Student: The target is GDP-mannose pyrophosphatase from Pseudomonadota: MRNPEDDHLYEATLSSETVFDGVVIKLFRDRIRLPDGSEGIREYIRHPGAVLIVAQLPDTRLLFVRQFRYALGRSVLELPAGRIDPGEAPGDCARRELLEETGYEARDWRPLGSIHTCVGYSDERIDVYLARELTEVGAEPDDGEFLEILSLTPDAAEQAARDGRVTDAKTLSALFLALPHLRG

The starting binder is a nanobody, numbered sequentially along its chain: QVQLVETGGGLVQAGGSLRLSCAASGNTSRIATMGWYRQAPGKQRELVAAISSSGRTNYADSVQGRFTISRDNAKNAVYLQMNSLTPEDTAVYFCNAARLLRHSEYGAKSYWGQGTQVTVSS

Predicted complex (target, then binder):
């Protein structure tokens, strides 16, 4: 059932086809009916969803990770993030990801909302959380994943965003959502 | 870690059949693709057949129509039915599984079995 607010913008699916079923990415191509009755083509990727954690240490610093992003051919500075497993609630995923990537647990969790990273060709949704009252308990990284853990003050993180040292869109968006809660 | 254990290899006469089985154990969540590769002496390892978690299959040209891959997601197992075998099918057959990475979001790690010998005599 579609939102009535969208009636004049709605695009109805006429047919759907999987055109690439890769190890990681599954690409679809749909024929659709545009609001004026004409036909169009939409190519897109479905994504299982992910979480992102703005994790603040008691001394106010935010935890970041650095990992190699093969598609860019270089390392990228990001907030901790990861895919939701089948059947896993986003909040449970956030706790698990924080522990696995950074080795921390947190006693105070606040959802900050959701973001979509690339609405033009993916339904990827990231649920953003603020985590506080962190306790270091030790990391056990998942097999095949390699990352560097570091921390920045909120001011340093904001400066890194403004001067281009952070280019990752989900990280920039999460910092924006978190700012009112980090000031204070 | 994912462990893969192959069974079903052996010696068979040309024109015969064999069925390979492979079971995955350990951390088997997020296994996306499972499949079979083979390596004959002096040759590179080559894909034989692969199957996605939704059941979509892919075959090497040299085995199309003779080999059938199937998968049991509940048992984390993959099977290769090999019919009409020829001496050119002689190789060590390796089970493969690709497990999706969590933190990289768009990657997978490959895991390999120890291999099982298939020998097709004239």
């Amino acid at each position: 059932m579609r939102n009535p607010e969208d009636d004049h913008l709605y695009e109805a699916t006429l047919s759907s086809e999987t055109v690439f079923d890769g190890v990681v990415i599954k690409l679809f191509r749909d024929r659709i009916r545009l609001p004026d009755g004409s036909e169009g083509i939409r190519e897109y990727i479905r994504h299982p969803g992910a979480v992102l954690i703005v994790a603040q240490l008691p001394d106010t610093r935010l935890l970041f990770v650095r990992q190699f992003r093969y598609a860019l051919g270089r390392s990228v500075l990001e907030l901790p993030a990861g895919r939701i497993d089948p059947g896993e609630a986003p909040g449970d995923c956030a706790r698990r990801e924080l522990l696995e990537e950074t080795g921390y647990e947190a006693r105070d969790w606040r959802p900050l909302g959701s973001i979509h990273t690339c609405v033009g060709y993916s339904d990827e949704r990231i649920d953003v959380y603020l985590a506080r009252e962190l306790t270091e308990v030790g990391a056990e990284p998942d097999d095949g994943e390699f990352l560097e853990i570091l921390s920045l003050t909120p001011d340093a993180a904001e400066q890194a965003a403004r001067d281009g040292r952070v280019t990752d869109a989900k990280t920039l968006s999460a910092l924006f959502l978190a700012l009112p809660h980090l000031r204070g | 870690q994912v462990q893969l254990v192959e069974t079903g290899g052996g010696l068979v006469q040309a024109g015969g059949s064999l069925r390979l089985s492979c079971a995955a154990s350990g951390n088997t969540s997020r296994i996306a693709t499972m499949g079979w590769y083979r390596q004959a002496p002096g040759k590179q390892r080559e894909l034989v057949a692969a199957i996605s978690s939704s059941g979509r299959t892919n075959y090497a040209d040299s085995v199309q129509g003779r080999f059938t891959i199937s998968r049991d997601n509940a048992k984390n197992a993959v099977y290769l039915q090999m019919n009409s075998l020829t001496p050119e099918d002689t190789a060590v057959y390796f089970c493969n599984a690709a497990r999706l990475l969590r933190h990289s979001e768009y990657g997978a790690k490959s895991y390999w079995g120890q291999g099982t010998q298939v020998t097709v005599s004239s």

How does it sit?

Tutor: All structures and binding outcomes here are computed, not measured. The binder leans mainly on CDR3, whose Arg99, Arg102 and Lys109 form salt bridges with acidic target residues. Its His103 lies against target Glu101 and Glu145, while its Leu100 and Tyr106 cover target Val24. From the flanks, Arg30 in CDR1 pairs with target Asp142, and Arg56 in CDR2 with target Asp21.

Student: What happens in the first step, H103E with Y111R in CDR3?

Tutor: The variant is predicted to bind far more weakly, so the start remains the working design. Binder His103 hydrogen-bonds to target Glu101, and binder Tyr111 to target Asp143. A glutamate among the target's glutamates would plausibly be repelled, but the variant cannot be placed reliably, and neither substitution is tested alone.

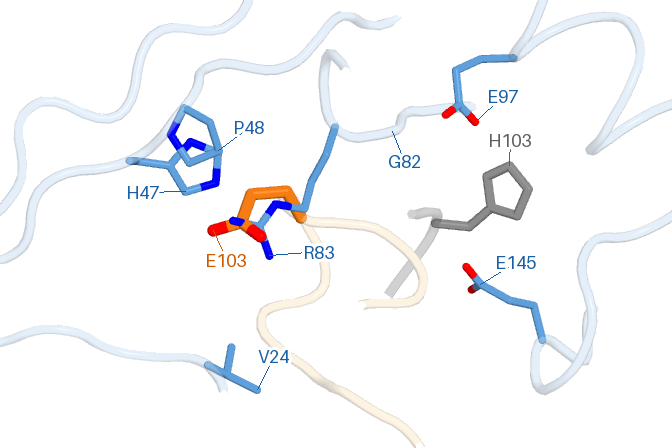
H103E laid onto the earlier pose near target Glu97 and Glu145, with the old side chain gray, the new one orange and target residues blue. Each close-up shows one of several predicted models, with close polar atoms joined by dashes; the text follows the consensus of the predictions, so the two can differ.

Student: And S104N, next door?

Tutor: Predicted binding is tighter, and S104N is kept. The serine has a backbone hydrogen bond to target Arg69, whereas the asparagine has one to target Glu145. Binder His103 also gains a hydrogen bond to target Glu100, so the loop may settle better against the acidic patch.

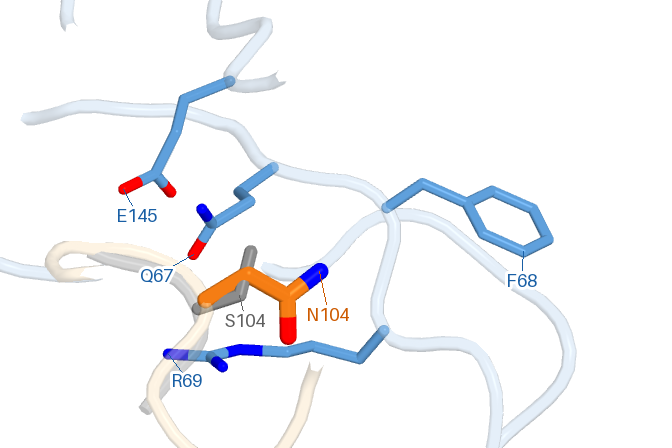
S104N beside target Gln67, Arg69 and Glu145.

Student: What about R30N in CDR1 with L101F in CDR3?

Tutor: Predicted binding is about the same, so neither is adopted. Binder position 30 trades salt bridges with target Asp85 and Asp142 for a hydrogen bond to Asp85. The phenylalanine rests on target Gly144 and Glu145 as the leucine does, and adds a backbone hydrogen bond to target Arg83. Binder Glu105 loses its bonds to target Arg69 and Arg83, so gains and losses may cancel.

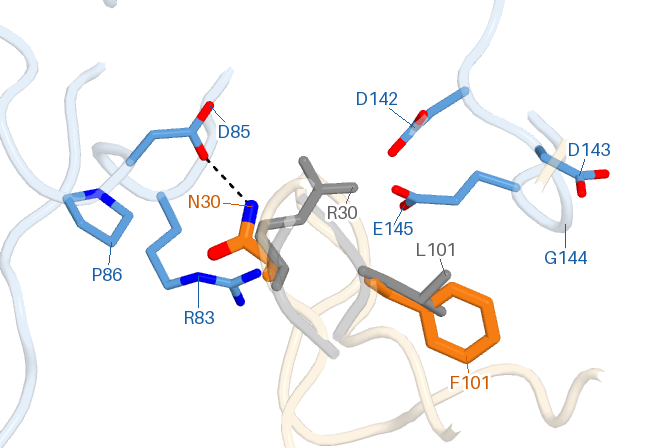
R30N and L101F with target Asp85, Asp142, Gly144 and Glu145.

Student: How do S52Q in CDR2 and G107R in CDR3 fare?

Tutor: That pair is predicted to bind more weakly and is dropped. Like the serine, the glutamine only grazes target Asp21. The glycine brushes target Val24, while the arginine hydrogen-bonds to target Gln67 and the Phe68 backbone. These added bonds don't explain the decline; losing glycine's flexibility is one possibility.

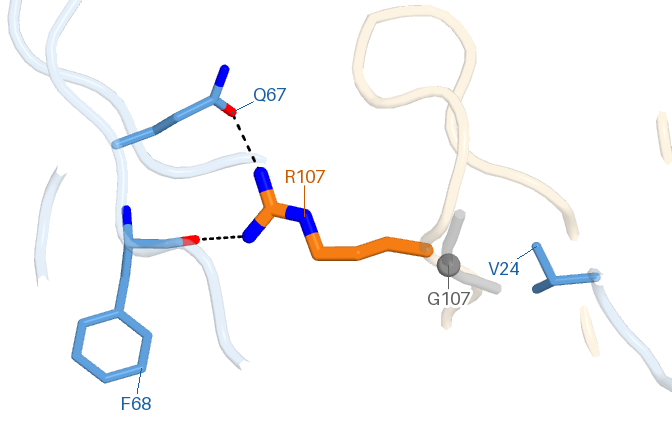
G107R with target Val24, Gln67 and Phe68.

Student: What does L101F do alone?

Tutor: It leaves predicted binding essentially unchanged, and the binder keeps Leu101. Either side chain lies on target Gly144 and Glu145, so the ring seems to find nothing extra to cover. Nearby, target Arg69 swaps its salt bridge with binder Glu105 for contact with binder Asn104.

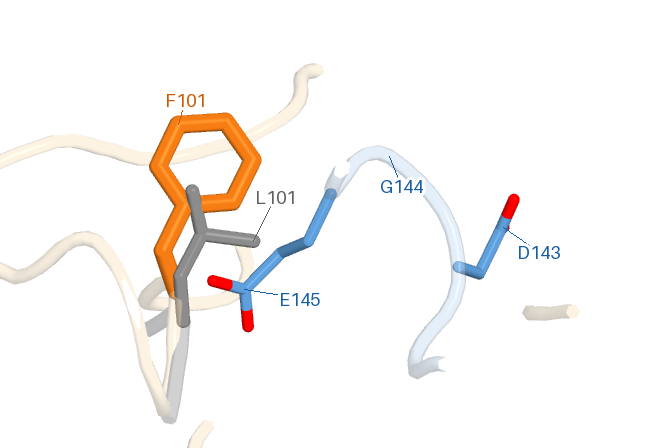
L101F next to target Asp143, Gly144 and Glu145.

Student: The next step pairs T33Q in CDR1 with E105L in CDR3. What follows?

Tutor: This variant is predicted to bind more tightly, and both substitutions join the working design. Binder Glu105 has a salt bridge with target Arg69, but sits near the like charge of target Glu124. Leucine gives up both and nestles against target Ala50, Ala81, Gly82, Arg83 and Lys170, where small residues and the carbon stems of long ones can suit a nonpolar group. Meanwhile, binder Gln33 packs against target Val23, which the threonine hardly reaches, and binder Ala98 joins it there. Either substitution could contribute.

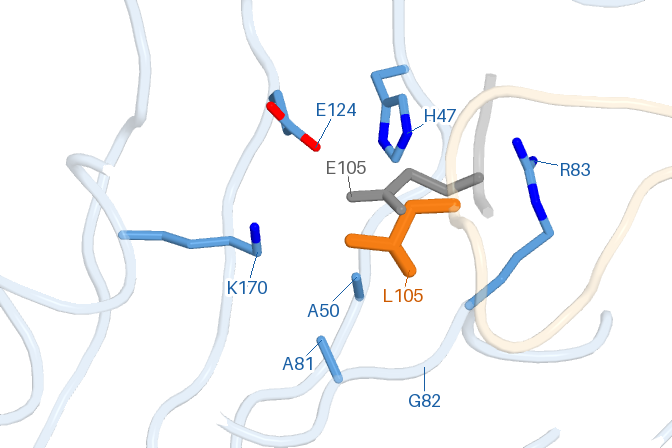
E105L among target Ala50, Ala81, Gly82, Arg83, Glu124 and Lys170.

Student: And L105V with Y106R?

Tutor: Weaker binding is predicted, so both are discarded. The shorter valine loses the leucine's packing in that pocket. Arginine forms a salt bridge with target Glu124, but gives up the tyrosine's packing against target His47, Arg69 and Glu124. A charge pair apparently cannot make up for the combined loss of fit.

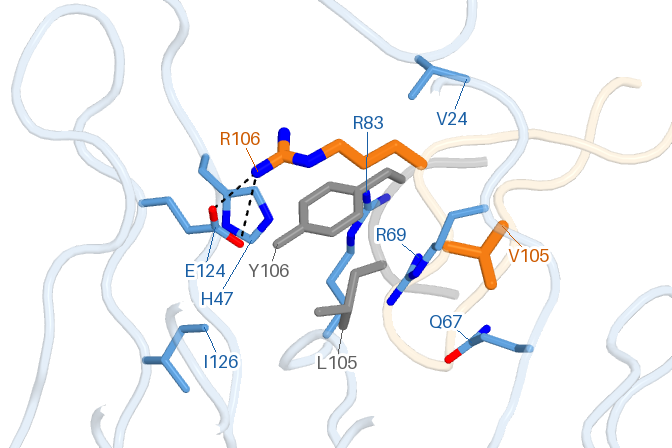
L105V and Y106R with target His47, Arg69, Arg83 and Glu124.

Student: What about S52T in CDR2?

Tutor: Predicted binding hardly moves, and the serine stays. It has no lasting target contact in this design, and threonine's extra methyl group brings only a glancing touch with target Asp21.

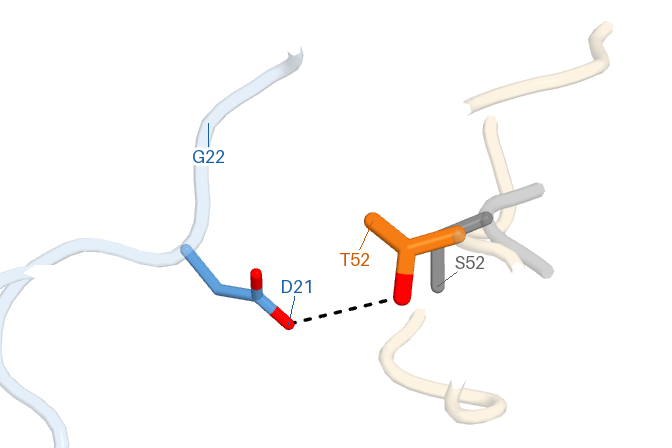
S52T near target Asp21 and Gly22.

Student: What comes of L101G with N104S in CDR3?

Tutor: The binder is expected to hold more weakly, so neither carries forward. Glycine has no side chain to replace the leucine's cover of target Gly144 and Glu145. Serine keeps the backbone hydrogen bonds to target Arg69 and Glu145, but its side chain bonds to Glu145 instead of Arg69. Lost packing is a plausible cause, though the earlier preference for asparagine suggests that both changes may matter.

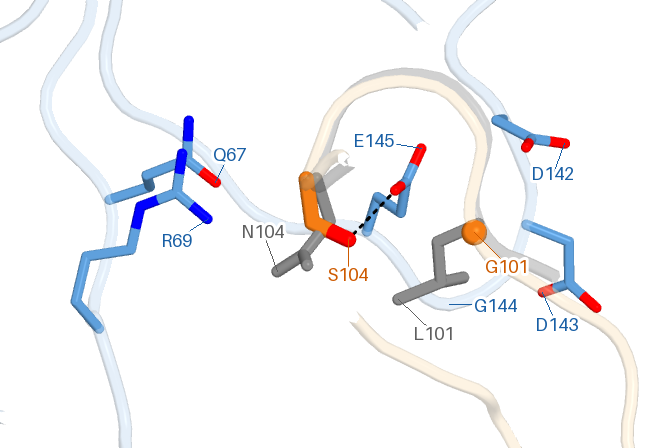
L101G and N104S with target Arg69, Gly144 and Glu145.

Student: And R30Y in CDR1 with S54D in CDR2?

Tutor: They come out about level in predicted binding, and the working design stands. Tyrosine replaces the salt bridge to target Asp142 with hydrogen bonds and packing along target Ile84, Asp85 and Pro86. Binder Ser54 has no steady partner, whereas aspartate pairs with target Lys26 but approaches the negative target Asp21. Each change looks like a trade.

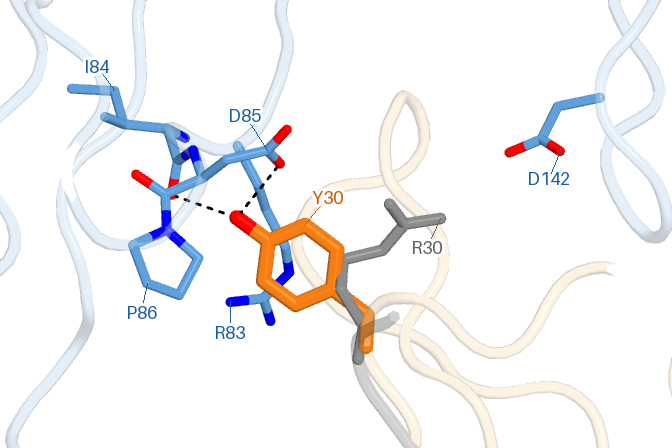
R30Y with target Ile84, Asp85, Pro86 and Asp142.

Student: How does CDR3 take L105D with A108L?

Tutor: Modelled binding weakens, and the pair is set aside. Aspartate hydrogen-bonds to target His47, but loses most of the pocket packing and puts a negative charge back near target Glu124, which binder Tyr106 stops contacting. Binder Leu108 covers target Val23 and Val24, which the alanine only skims, yet that apparently does not compensate.

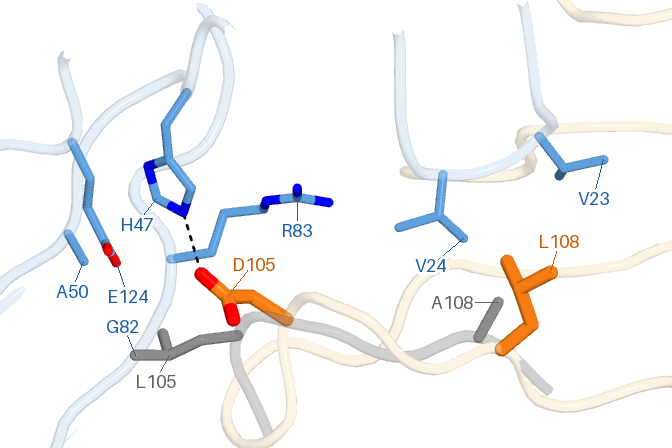
L105D and A108L with target Val23, Val24, His47 and Glu124.

Student: What about A32S in CDR1 with R56T in CDR2?

Tutor: Together they are predicted to bind more tightly, and both enter the working design. The alanine just brushes target Val23, while serine hydrogen-bonds to its backbone. Binder Arg56 by now only rests against target Asp21; threonine keeps that packing and adds a hydrogen bond. Binder Ser52 and Ser54 also gain bonds to that aspartate. The shorter residue may let hydroxyls gather around the carboxylate, although this step does not separate the two substitutions.

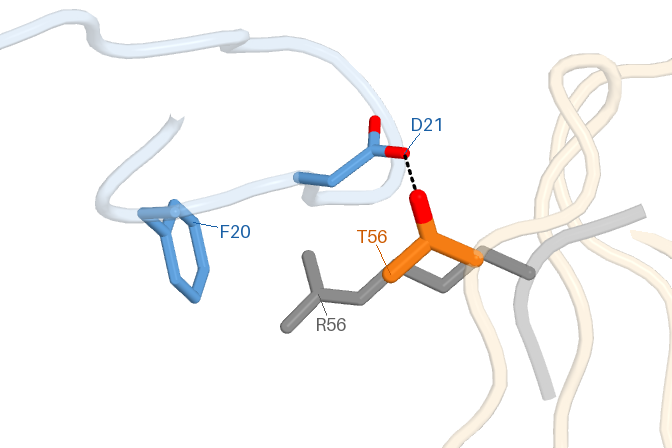
R56T beside target Phe20 and Asp21.

Student: And L105F with Y111T in CDR3?

Tutor: The prediction is weaker binding, so neither is kept. Phenylalanine retains the leucine's pocket contacts and also reaches target Ile126, but binder Asn104 and Tyr106 lose contacts with target Arg69. Threonine drops the tyrosine's hydrogen bond to target Asp143, though binder Arg99 picks up that partner. The ring may crowd its neighbours, the tyrosine may be missed, or both.

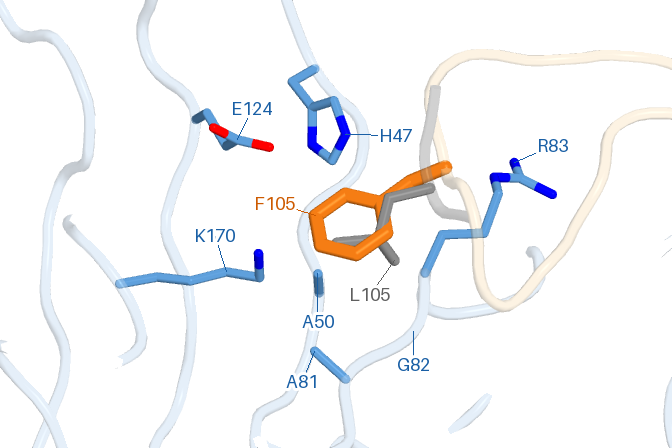
L105F among target Ala50, Ala81, Gly82, Arg83 and Lys170.

Student: What if S52T is combined with Y106W?

Tutor: Predicted binding is much the same, leaving the working design as it is. Threonine keeps the serine's hydrogen bond to target Asp21 and adds packing. Tryptophan, like tyrosine, lies against target His47 and hydrogen-bonds to target Glu124, while exchanging target Arg69 for Ile25 and Ile45. Another aromatic hydrogen-bond donor seems to be tolerated.

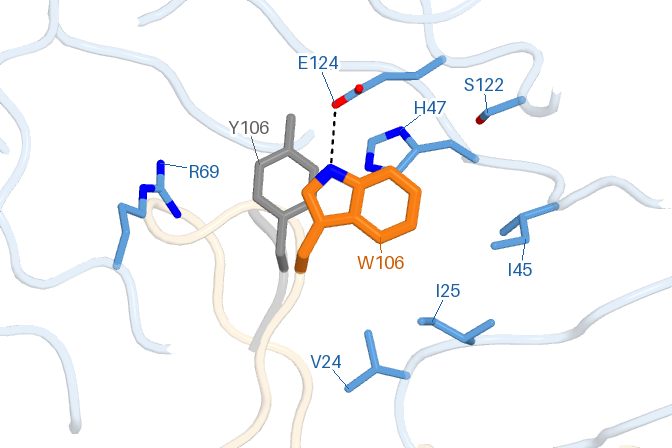
Y106W with target Ile25, Ile45, His47, Arg69 and Glu124.

Student: And Y106L by itself?

Tutor: It is predicted to bind more weakly, so the tyrosine stays. Leucine touches target Val24 instead of His47, Arg69 and Glu124, and its side chain cannot hydrogen-bond. Binder Ala98, Asn104 and Leu105 lose contacts too. As a lone substitution, it suggests that hydrophobicity is not enough here.

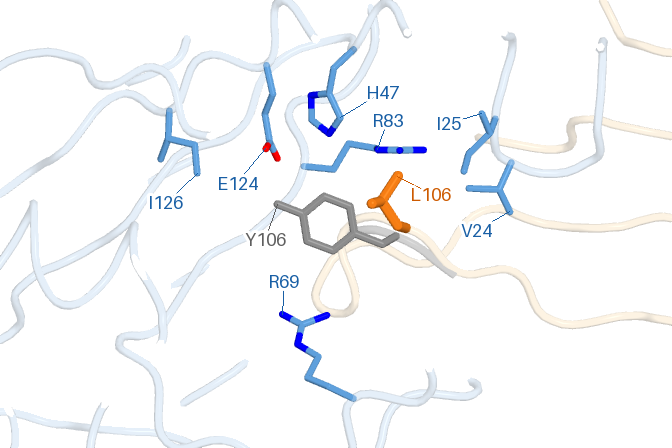
Y106L with target Val24, His47, Arg69 and Glu124.

Student: Which design is best overall?

Tutor: The one carrying A32S, T33Q, R56T, S104N and E105L: QVQLVETGGGLVQAGGSLRLSCAASGNTSRISQMGWYRQAPGKQRELVAAISSSGTTNYADSVQGRFTISRDNAKNAVYLQMNSLTPEDTAVYFCNAARLLRHNLYGAKSYWGQGTQVTVSS

It is predicted to bind far more tightly than the start, with moderate confidence in the modelled interface.

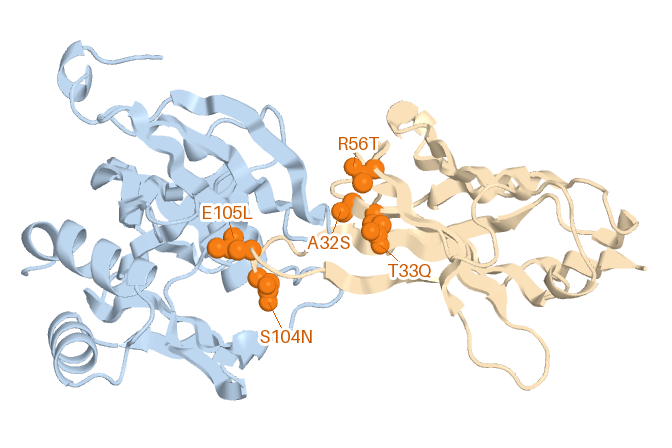
The whole final complex, with the target pale blue, the binder pale orange and the side chains that differ from the start as orange spheres.

Student: So what does this target want from a binder?

Tutor: The predictions favor a CDR3 with asparagine at 104, leucine in the pocket at 105, and an aromatic donor at 106 facing target Glu124. Leucine or phenylalanine serves at binder position 101. Binder Arg99, Arg102, His103, Lys109 and Tyr111 meet the acidic surface, though none is tested alone. On the flank, the favored design has small hydroxyl side chains at 52, 54 and 56 around target Asp21, and its Ser32 and Gln33 against target Val23.

The predictions disfavor leucine at binder position 106. With less certainty, because the changes come in pairs, they also argue against acids at 103 or 105, valine or phenylalanine at 105, glycine at 101, arginine at 106 or 107, and replacing the binder's Tyr111.